# An antibody Fv against mouse cryptochrome-1

An arginine on a strand of mouse cryptochrome-1 stood out in the site studied here: the starting antibody Fv met it with a salt bridge, a backbone hydrogen bond and nonpolar packing at once. It belongs to the photolyase/cryptochrome alpha/beta domain of this circadian clock protein. All structures and binding outcomes below were computed, and none came from an assay.

Target: VNAVHWFRKGLRLHDNPALKECIQGADTIRCVYILDPWFAGSSNVGINRWRFLLQCLEDLDANLRKLNSRLFVIRGQPADVFPRLFKEWNITKLSIEYDSEPFGKERDAAIKKLATEAGVEVIVRISHTL

Starting Fv: VH: QVQLQESGPGLVAPSQSLSITCTVSGFSLTKYQVNWVRQPPGKGLEWLGMILYNGNTEYNSALKSRLSISKDNSKSQVFLKMNSLHTDDTARYYCARQFLQFLDYWGQGTTLTVSS VL: DIVLTQSPASLSASVGETVTITCRASGNFFNNLAWYQQKQGKSPQLLVYYIDILEDGVPSRFSGSGSGTQYSLKINSLQPEDFGSYYCQHDNFRPLTFGGGTKLEIK

The two are predicted to dock like this:
Amino acid sequence: VNAVHWFRKGLRLHDNPALKECIQGADTIRCVYILDPWFAGSSNVGINRWRFLLQCLEDLDANLRKLNSRLFVIRGQPADVFPRLFKEWNITKLSIEYDSEPFGKERDAAIKKLATEAGVEVIVRISHTL
Amino acid sequence: QVQLQESGPGLVAPSQSLSITCTVSGFSLTKYQVNWVRQPPGKGLEWLGMILYNGNTEYNSALKSRLSISKDNSKSQVFLKMNSLHTDDTARYYCARQFLQFLDYWGQGTTLTVSS
Amino acid sequence: DIVLTQSPASLSASVGETVTITCRASGNFFNNLAWYQQKQGKSPQLLVYYIDILEDGVPSRFSGSGSGTQYSLKINSLQPEDFGSYYCQHDNFRPLTFGGGTKLEIK
Repeated sequence: VNAVHWFRKGLRLHDNPALKECIQGADTIRCVYILDPWFAGSSNVGINRWRFLLQCLEDLDANLRKLNSRLFVIRGQPADVFPRLFKEWNITKLSIEYDSEPFGKERDAAIKKLATEAGVEVIVRISHTL
Repeated sequence: QVQLQESGPGLVAPSQSLSITCTVSGFSLTKYQVNWVRQPPGKGLEWLGMILYNGNTEYNSALKSRLSISKDNSKSQVFLKMNSLHTDDTARYYCARQFLQFLDYWGQGTTLTVSS
Repeated sequence: DIVLTQSPASLSASVGETVTITCRASGNFFNNLAWYQQKQGKSPQLLVYYIDILEDGVPSRFSGSGSGTQYSLKINSLQPEDFGSYYCQHDNFRPLTFGGGTKLEIK
């Protein structure tokens, strides 16, 4: 089983139910963060918040490297990126944390549809921490 | 402000060893990785290796047998050592800080000439 | 390992022109491409990362684009200070690799 865990809001390894379940039974796990042009390149994002995001991604990657892994930070829209990842990495499982925001729900519904079309099982779990 | 500065011997004879020190300021070696890159005269950039925040190292496979990278976190220093020098090792040697997958701050570089 | 091939190797252009430098990868990687500018006698400086994100202080006349195996750096309205060499770079879950460089000379 080849799995991908898609980080969005919960940029952490601990207290991550979706990540823990993704690890179960997986032969490979790759961790991904998508730099969506809307968020990462938008003039609506202040420079301090942009810098904070990049530092959080660096910290997450450093923690993953302690486990002989890494964070794949990928520039693009999720709907364009994931079909390519599913095919090129022979992915059968996609893991995400539930996102209750309306934009996140719509985005996640679109990605779930693409995953179903590619034969990829989607694992969604709720985190109760901030 | 982030700064990196290389210092080395300048001129070394063939078959000898090189030791270059990168002294950093404005960031902690316990939080950031540092890379070594060289540039032969009139040529492009060649990545040599890196040292991760935890002390693990990665090397250019073509040069791995001759390279050693180490650091001293408390002195804010990273060390590059290269054995069995030959004239093709003549280059400007840089240290650079890694941010994510890229090198956001570079030292001024130090020139090594390998000549008999 | 993925090899990065830059073209052209050298380019002459006049102030005010628009130029494009290309970087072609020998295999697919996941959009982790950066561009560095090196002015004569100076250290390289990060110019663009993640294909099209400009580093702080980089003028908006610079832009990056591309996907898959083909990437470009475009400089609109070329200025005298843009003279120098440009390098592309990737990190495809492997140690860093640089392209061979493009030397931009002002006519």

Residues are numbered sequentially along each chain. Antibody residues are marked VH or VL, and unmarked residues are the target's. Each trial modified the reference, the best design up to that point, initially the starting Fv.

## Trial 1: VH Phe99 to Leu, VL Tyr50 to Trp, VL Asp91 to Glu

With VH Phe99 to Leu, VL Tyr50 to Trp and VL Asp91 to Glu, predicted binding improved, and the variant became the reference. In CDR-L2, the larger indole kept the tyrosine's contacts with Leu35, Val73 and Arg75 and also reached the target's Trp50 and Leu54. Its backbone hydrogen-bonded to Arg75. VH Leu99 in CDR-H3 only grazed Leu54 and Glu58, where phenylalanine had packed, while VL Glu91 in CDR-L3 preserved the salt bridge to Arg70. The gain could not be assigned to any one substitution.

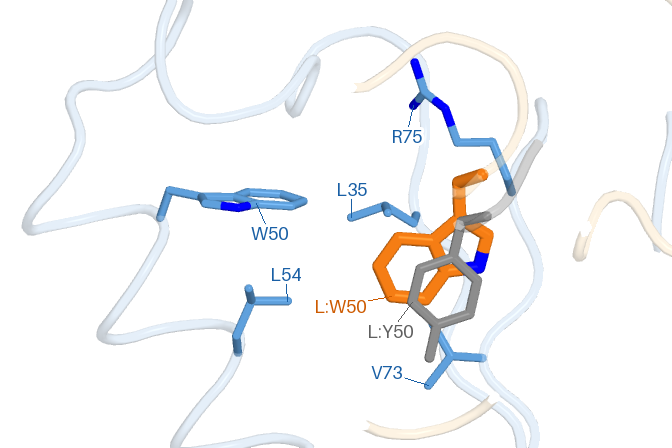
VL Tyr50 to Trp beside Leu35, Trp50, Leu54, Val73 and Arg75, with the old side chain gray, the new one orange and target residues blue. Only one of the repeated predictions is pictured each time, with dashes for its possible hydrogen bonds; a bond that most other predictions lack is treated as absent in the text.

## Trial 2: VH Asn54 to Gln, VL Asn32 to Asp

As a variant of the reference, VH Asn54 to Gln with VL Asn32 to Asp was predicted to be a weaker binder and was dropped. The CDR-H2 glutamine retained a hydrogen bond to the Arg65 backbone and added contact with Lys66. The CDR-L1 aspartate lost a marginal contact with Val73. Placing a charge near that nonpolar residue may have been costly, but these small contact changes did not settle the cause.

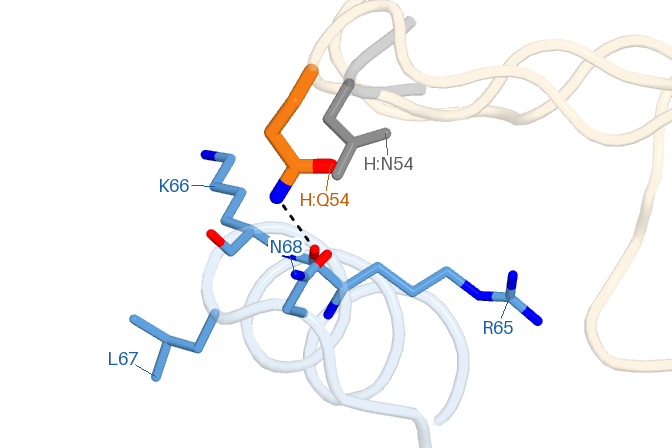
VH Asn54 to Gln beside Arg65, Lys66, Leu67 and Asn68.

## Trial 3: VH Leu52 to Phe, VL Phe30 to Ala, VL Glu91 to Asn

According to the model, combining VH Leu52 to Phe, VL Phe30 to Ala and VL Glu91 to Asn likely diminished binding greatly, so the reference stood. No reliable pose emerged. Previously, VL Phe30 in CDR-L1 had lain against Ile74, Arg84, Leu85 and Trp89, a patch too broad for alanine to cover. Neutral asparagine could not replace the salt bridge to Arg70, and VH Leu52 in CDR-H2 had only brushed Arg65. Losing the ring and the charge together was a plausible cause.

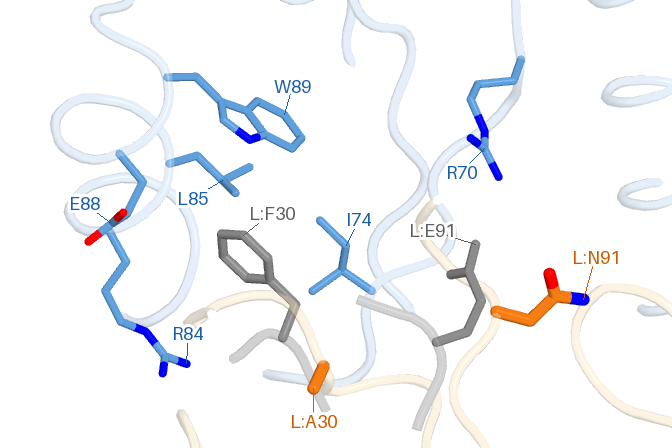
VL Phe30 to Ala and VL Glu91 to Asn, with Arg70, Ile74, Arg84, Leu85, Glu88 and Trp89.

## Trial 4: VH Gln33 to Thr

Our model estimated that VH Gln33 to Thr diminished binding, and it was not kept. This CDR-H1 glutamine had rested against Arg65, whereas threonine made no lasting target contact. The short, branched side chain probably could not span the gap.

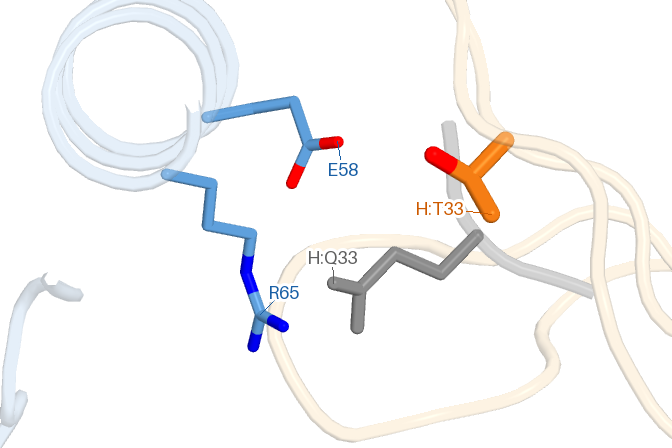
VH Gln33 to Thr near Glu58 and Arg65.

## Trial 5: VH Gln33 to Met

For VH Gln33 to Met, the prediction was improved binding, and this became the reference. Methionine packed against Arg65 as glutamine had, and its long nonpolar chain may have better suited the arginine's aliphatic stem. The benefit may also have been indirect. VH Tyr53 in CDR-H2 gave up contact with Lys66 and a hydrogen bond to the Ala62 backbone, forming hydrogen bonds to Glu58 and Asp61 instead.

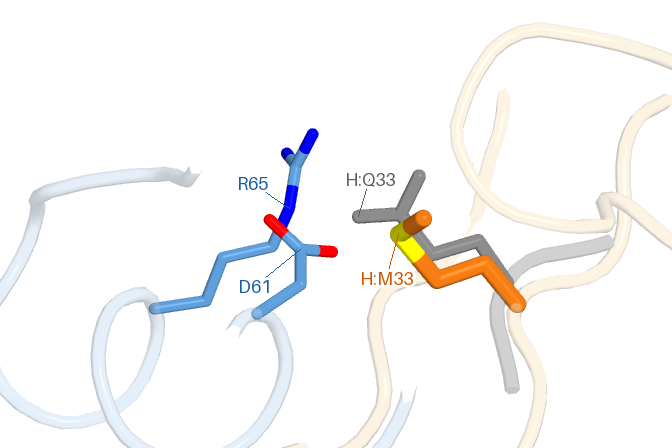
VH Gln33 to Met near Asp61 and Arg65.

## Trial 6: VH Leu100 to Tyr, VL Glu91 to Ser

The variant carrying VH Leu100 to Tyr and VL Glu91 to Ser was a far weaker predicted binder and was discarded. The Fv adopted a different pose. The CDR-H3 leucine had contacted Leu57, Glu58 and Val73, but tyrosine lay against Ile74 and Leu85 and hydrogen-bonded to Glu88. Serine lost the Arg70 salt bridge. Either a ring too bulky for the leucine's place or the missing charge could have unsettled the original arrangement.

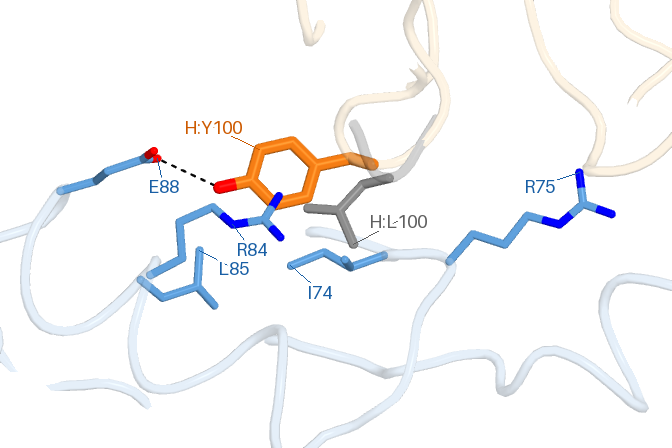
VH Leu100 to Tyr with Ile74, Arg75, Arg84, Leu85 and Glu88, the old binder overlaid on the new pose.

## Trial 7: VH Met33 to His, VH Tyr53 to Pro, VL Phe93 to Tyr

By the model's account, VH Met33 to His, VH Tyr53 to Pro and VL Phe93 to Tyr together likely weakened binding, and none was retained. Histidine still touched Arg65. The CDR-L3 tyrosine kept its packing against Phe72 and Trp89 and added a hydrogen bond to the latter. Proline, however, lost all of VH Tyr53's contacts, with Glu58, Asp61, Ala62 and Arg65, making it the likeliest suspect. VL packing on Arg75 also thinned.

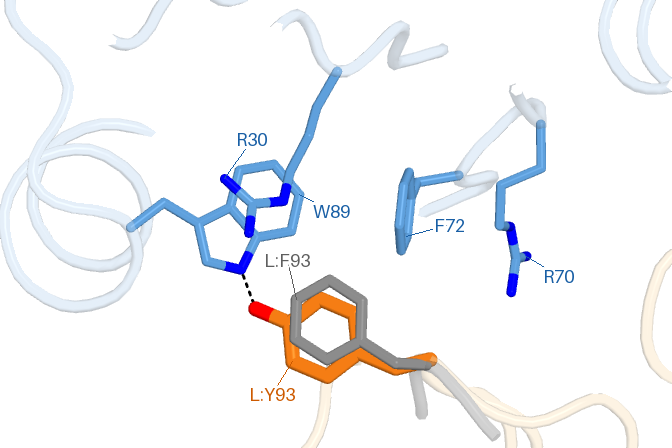
VL Phe93 to Tyr with Arg30, Arg70, Phe72 and Trp89.

## Trial 8: VL Phe30 to Asp, VL Asn31 to Asp

Our model estimated that VL Phe30 to Asp with VL Asn31 to Asp sharply reduced binding, and the pair was rejected. VL Asp30 lost the patch around Ile74, Leu85 and Trp89. VL Asp31 only skimmed Arg75 and Arg84, where asparagine had hydrogen-bonded to the Arg75 backbone. Neither acid formed a salt bridge, so nearby arginines apparently offered little compensation for the lost packing and hydrogen bond.

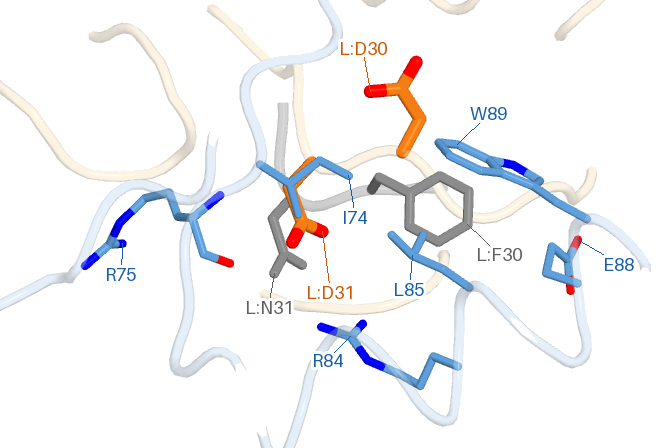
VL Phe30 to Asp and VL Asn31 to Asp, with Ile74, Arg75, Arg84, Leu85, Glu88 and Trp89.

## Trial 9: VH Tyr32 to Thr, VH Asn56 to Gln, VH Gln101 to Leu

With VH Tyr32 to Thr, VH Asn56 to Gln and VH Gln101 to Leu, predicted binding fell steeply, leaving the reference in place. The model could not place this Fv with confidence. In the reference, VH Tyr32 in CDR-H1 hydrogen-bonded to Gln55 and touched Glu58, while VH Asn56 in CDR-H2 grazed Asn68. VH Gln101 in CDR-H3 hydrogen-bonded to the Val73 backbone, which a leucine side chain cannot do. The combined loss of polar contacts may have been responsible.

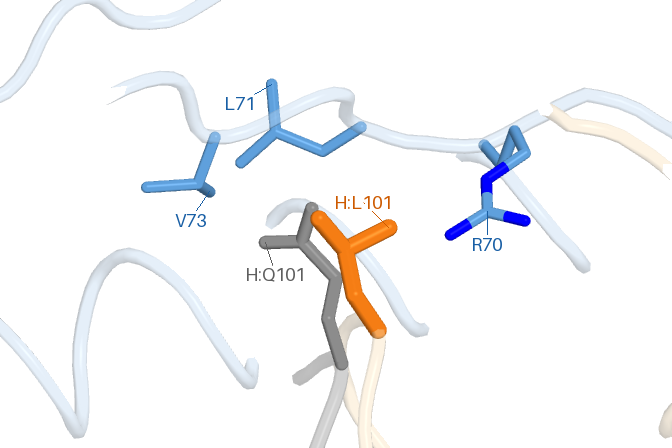
VH Gln101 to Leu with Arg70, Leu71 and Val73.

## Trial 10: VL Trp50 to Tyr

VL Trp50 to Tyr was predicted to bind about as well as the reference, which kept tryptophan. Tyrosine held Leu35, Val73 and Arg75 but lost the target's Trp50 and Leu54. Hydrogen bonds to the Val73 backbone from this position and VH Gln101 also disappeared. Neighbors may have compensated, as VL Tyr49 reached Leu54 and VL Ile51 reached Arg75. The reversion cautioned against crediting tryptophan for the gain in trial 1.

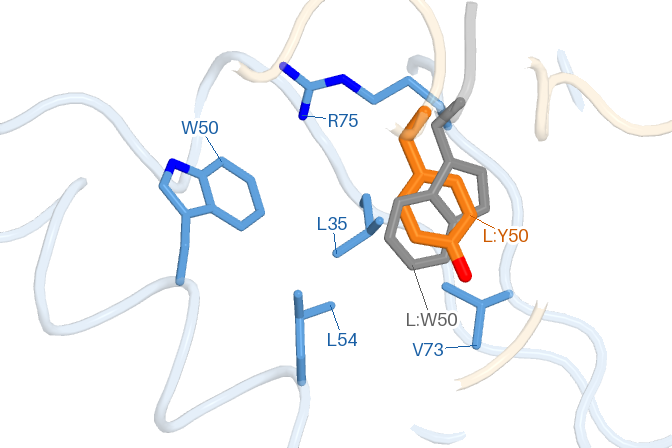
VL Trp50 to Tyr beside Leu35, Trp50, Leu54, Val73 and Arg75.

## Trial 11: VH Tyr32 to Lys, VL Leu33 to Val

The model indicated that VH Tyr32 to Lys with VL Leu33 to Val likely enhanced binding, and both entered the reference. Lysine kept contact with Glu58 and traded the Gln55 hydrogen bond for a salt bridge to that glutamate. VH Tyr53 and the VH Leu100 backbone gave up their hydrogen bonds to Glu58. Position 33 of VL, in CDR-L1, stayed clear of the target. The charge pair was the simplest explanation, although valine could have helped by adjusting its loop.

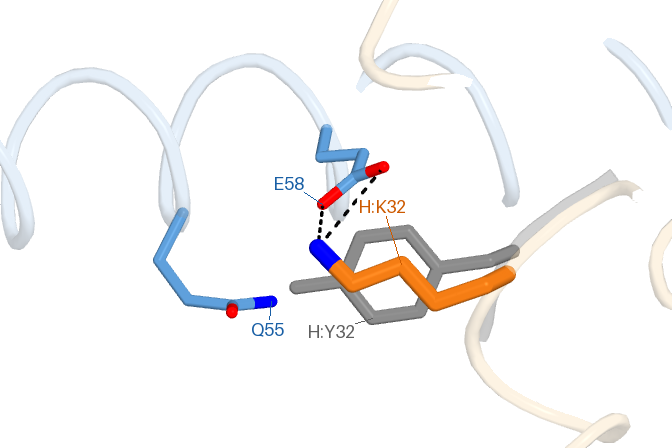
VH Tyr32 to Lys near Gln55 and Glu58.

## Trial 12: VL Asn92 to Asp

Our model estimated that VL Asn92 to Asp left binding essentially unchanged, and it was not adopted. The CDR-L3 asparagine had only brushed Arg70 and Phe72, and aspartate made no persistent contact, so little seemed at stake. A close approach of like charges, VL Arg94 and Arg65, disappeared without evident benefit.

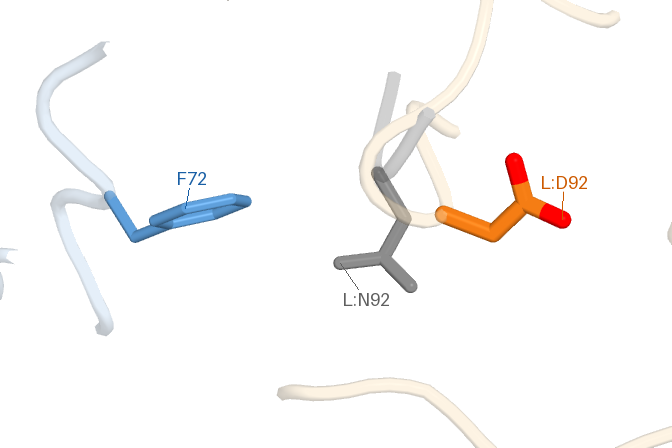
VL Asn92 to Asp near Phe72.

## Trial 13: VL Phe29 to Trp

For VL Phe29 to Trp, predicted binding stayed about level, and phenylalanine remained. This CDR-L1 residue had hydrogen-bonded to Arg84 through its backbone, whereas tryptophan only grazed that arginine. The larger ring found no new surface, and small gains and losses elsewhere apparently balanced.

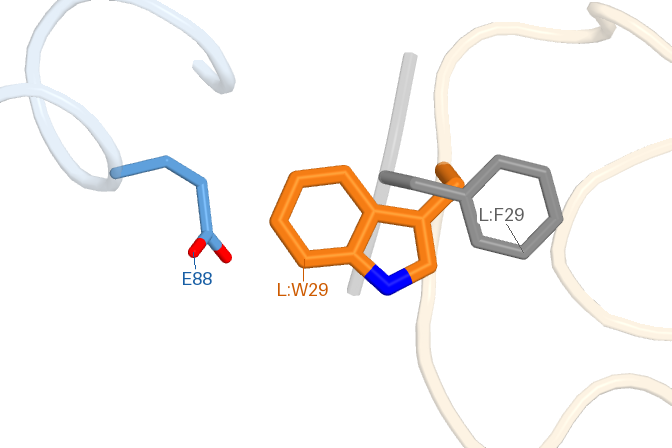
VL Phe29 to Trp near Glu88.

## Trial 14: VL Asn92 to Ile

As a variant of the reference, VL Asn92 to Ile was predicted to be about equally effective and was not kept. Isoleucine packed against Phe72 and Ile74, while VL Ile53 lost Arg75 and gained Gly41. With asparagine, aspartate and isoleucine performing alike, this position appeared tolerant.

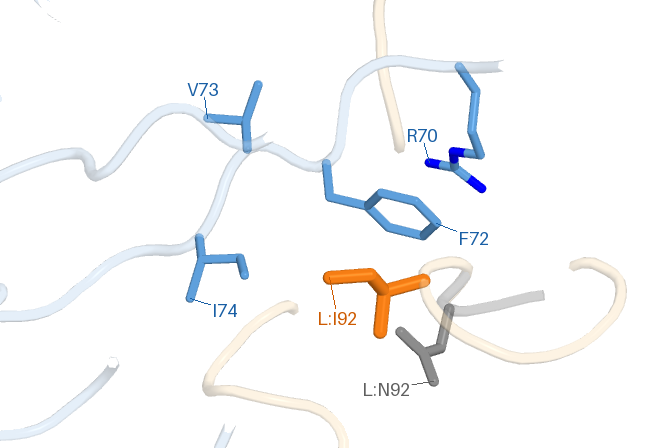
VL Asn92 to Ile with Arg70, Phe72, Val73 and Ile74.

## The final design

The best design was that of trial 11, predicted to bind far better than the start and modelled with a confident interface. It carried VH Lys32, Met33 and Leu99, and VL Val33, Trp50 and Glu91.

Final Fv: VH: QVQLQESGPGLVAPSQSLSITCTVSGFSLTKKMVNWVRQPPGKGLEWLGMILYNGNTEYNSALKSRLSISKDNSKSQVFLKMNSLHTDDTARYYCARQLLQFLDYWGQGTTLTVSS VL: DIVLTQSPASLSASVGETVTITCRASGNFFNNVAWYQQKQGKSPQLLVYWIDILEDGVPSRFSGSGSGTQYSLKINSLQPEDFGSYYCQHENFRPLTFGGGTKLEIK

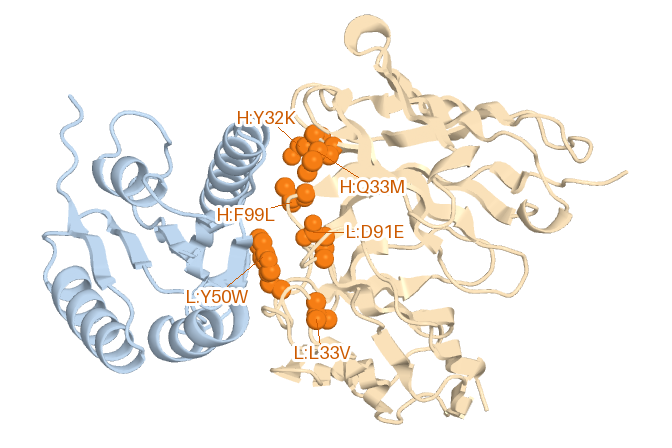
The final complex, with the target pale blue, the Fv pale orange and side chains differing from the start as orange spheres.

## What the target wants from a binder

The predictions favored an aromatic ring at VL 30 over Ile74, Leu85 and Trp89, and either tryptophan or tyrosine at VL 50 against Leu35, Val73 and Arg75. On the helix bearing Glu58 and Arg65, they favored a long nonpolar side chain at VH 33, leucine at VH 100 and tyrosine at VH 53.

The preferred design also paired charges: VH Lys32 with Glu58, VL Glu91 with Arg70, and the untested VL Asp52 and VL Asp56 with Arg75 and Arg51. The amides of VL Asn31 and VH Gln101 engaged the target's strand backbone.

The predictions argued against shortening VH 33 to threonine. They also disfavored variants that removed the VL 30 ring, the VL 91 charge or those amides, enlarged VH 100, or put proline at VH 53, although these changes were tested only in combinations. Adding acids merely because arginines lay nearby, or adding bulk at VL 29 or nonpolar contact at VL 92, brought no predicted gain.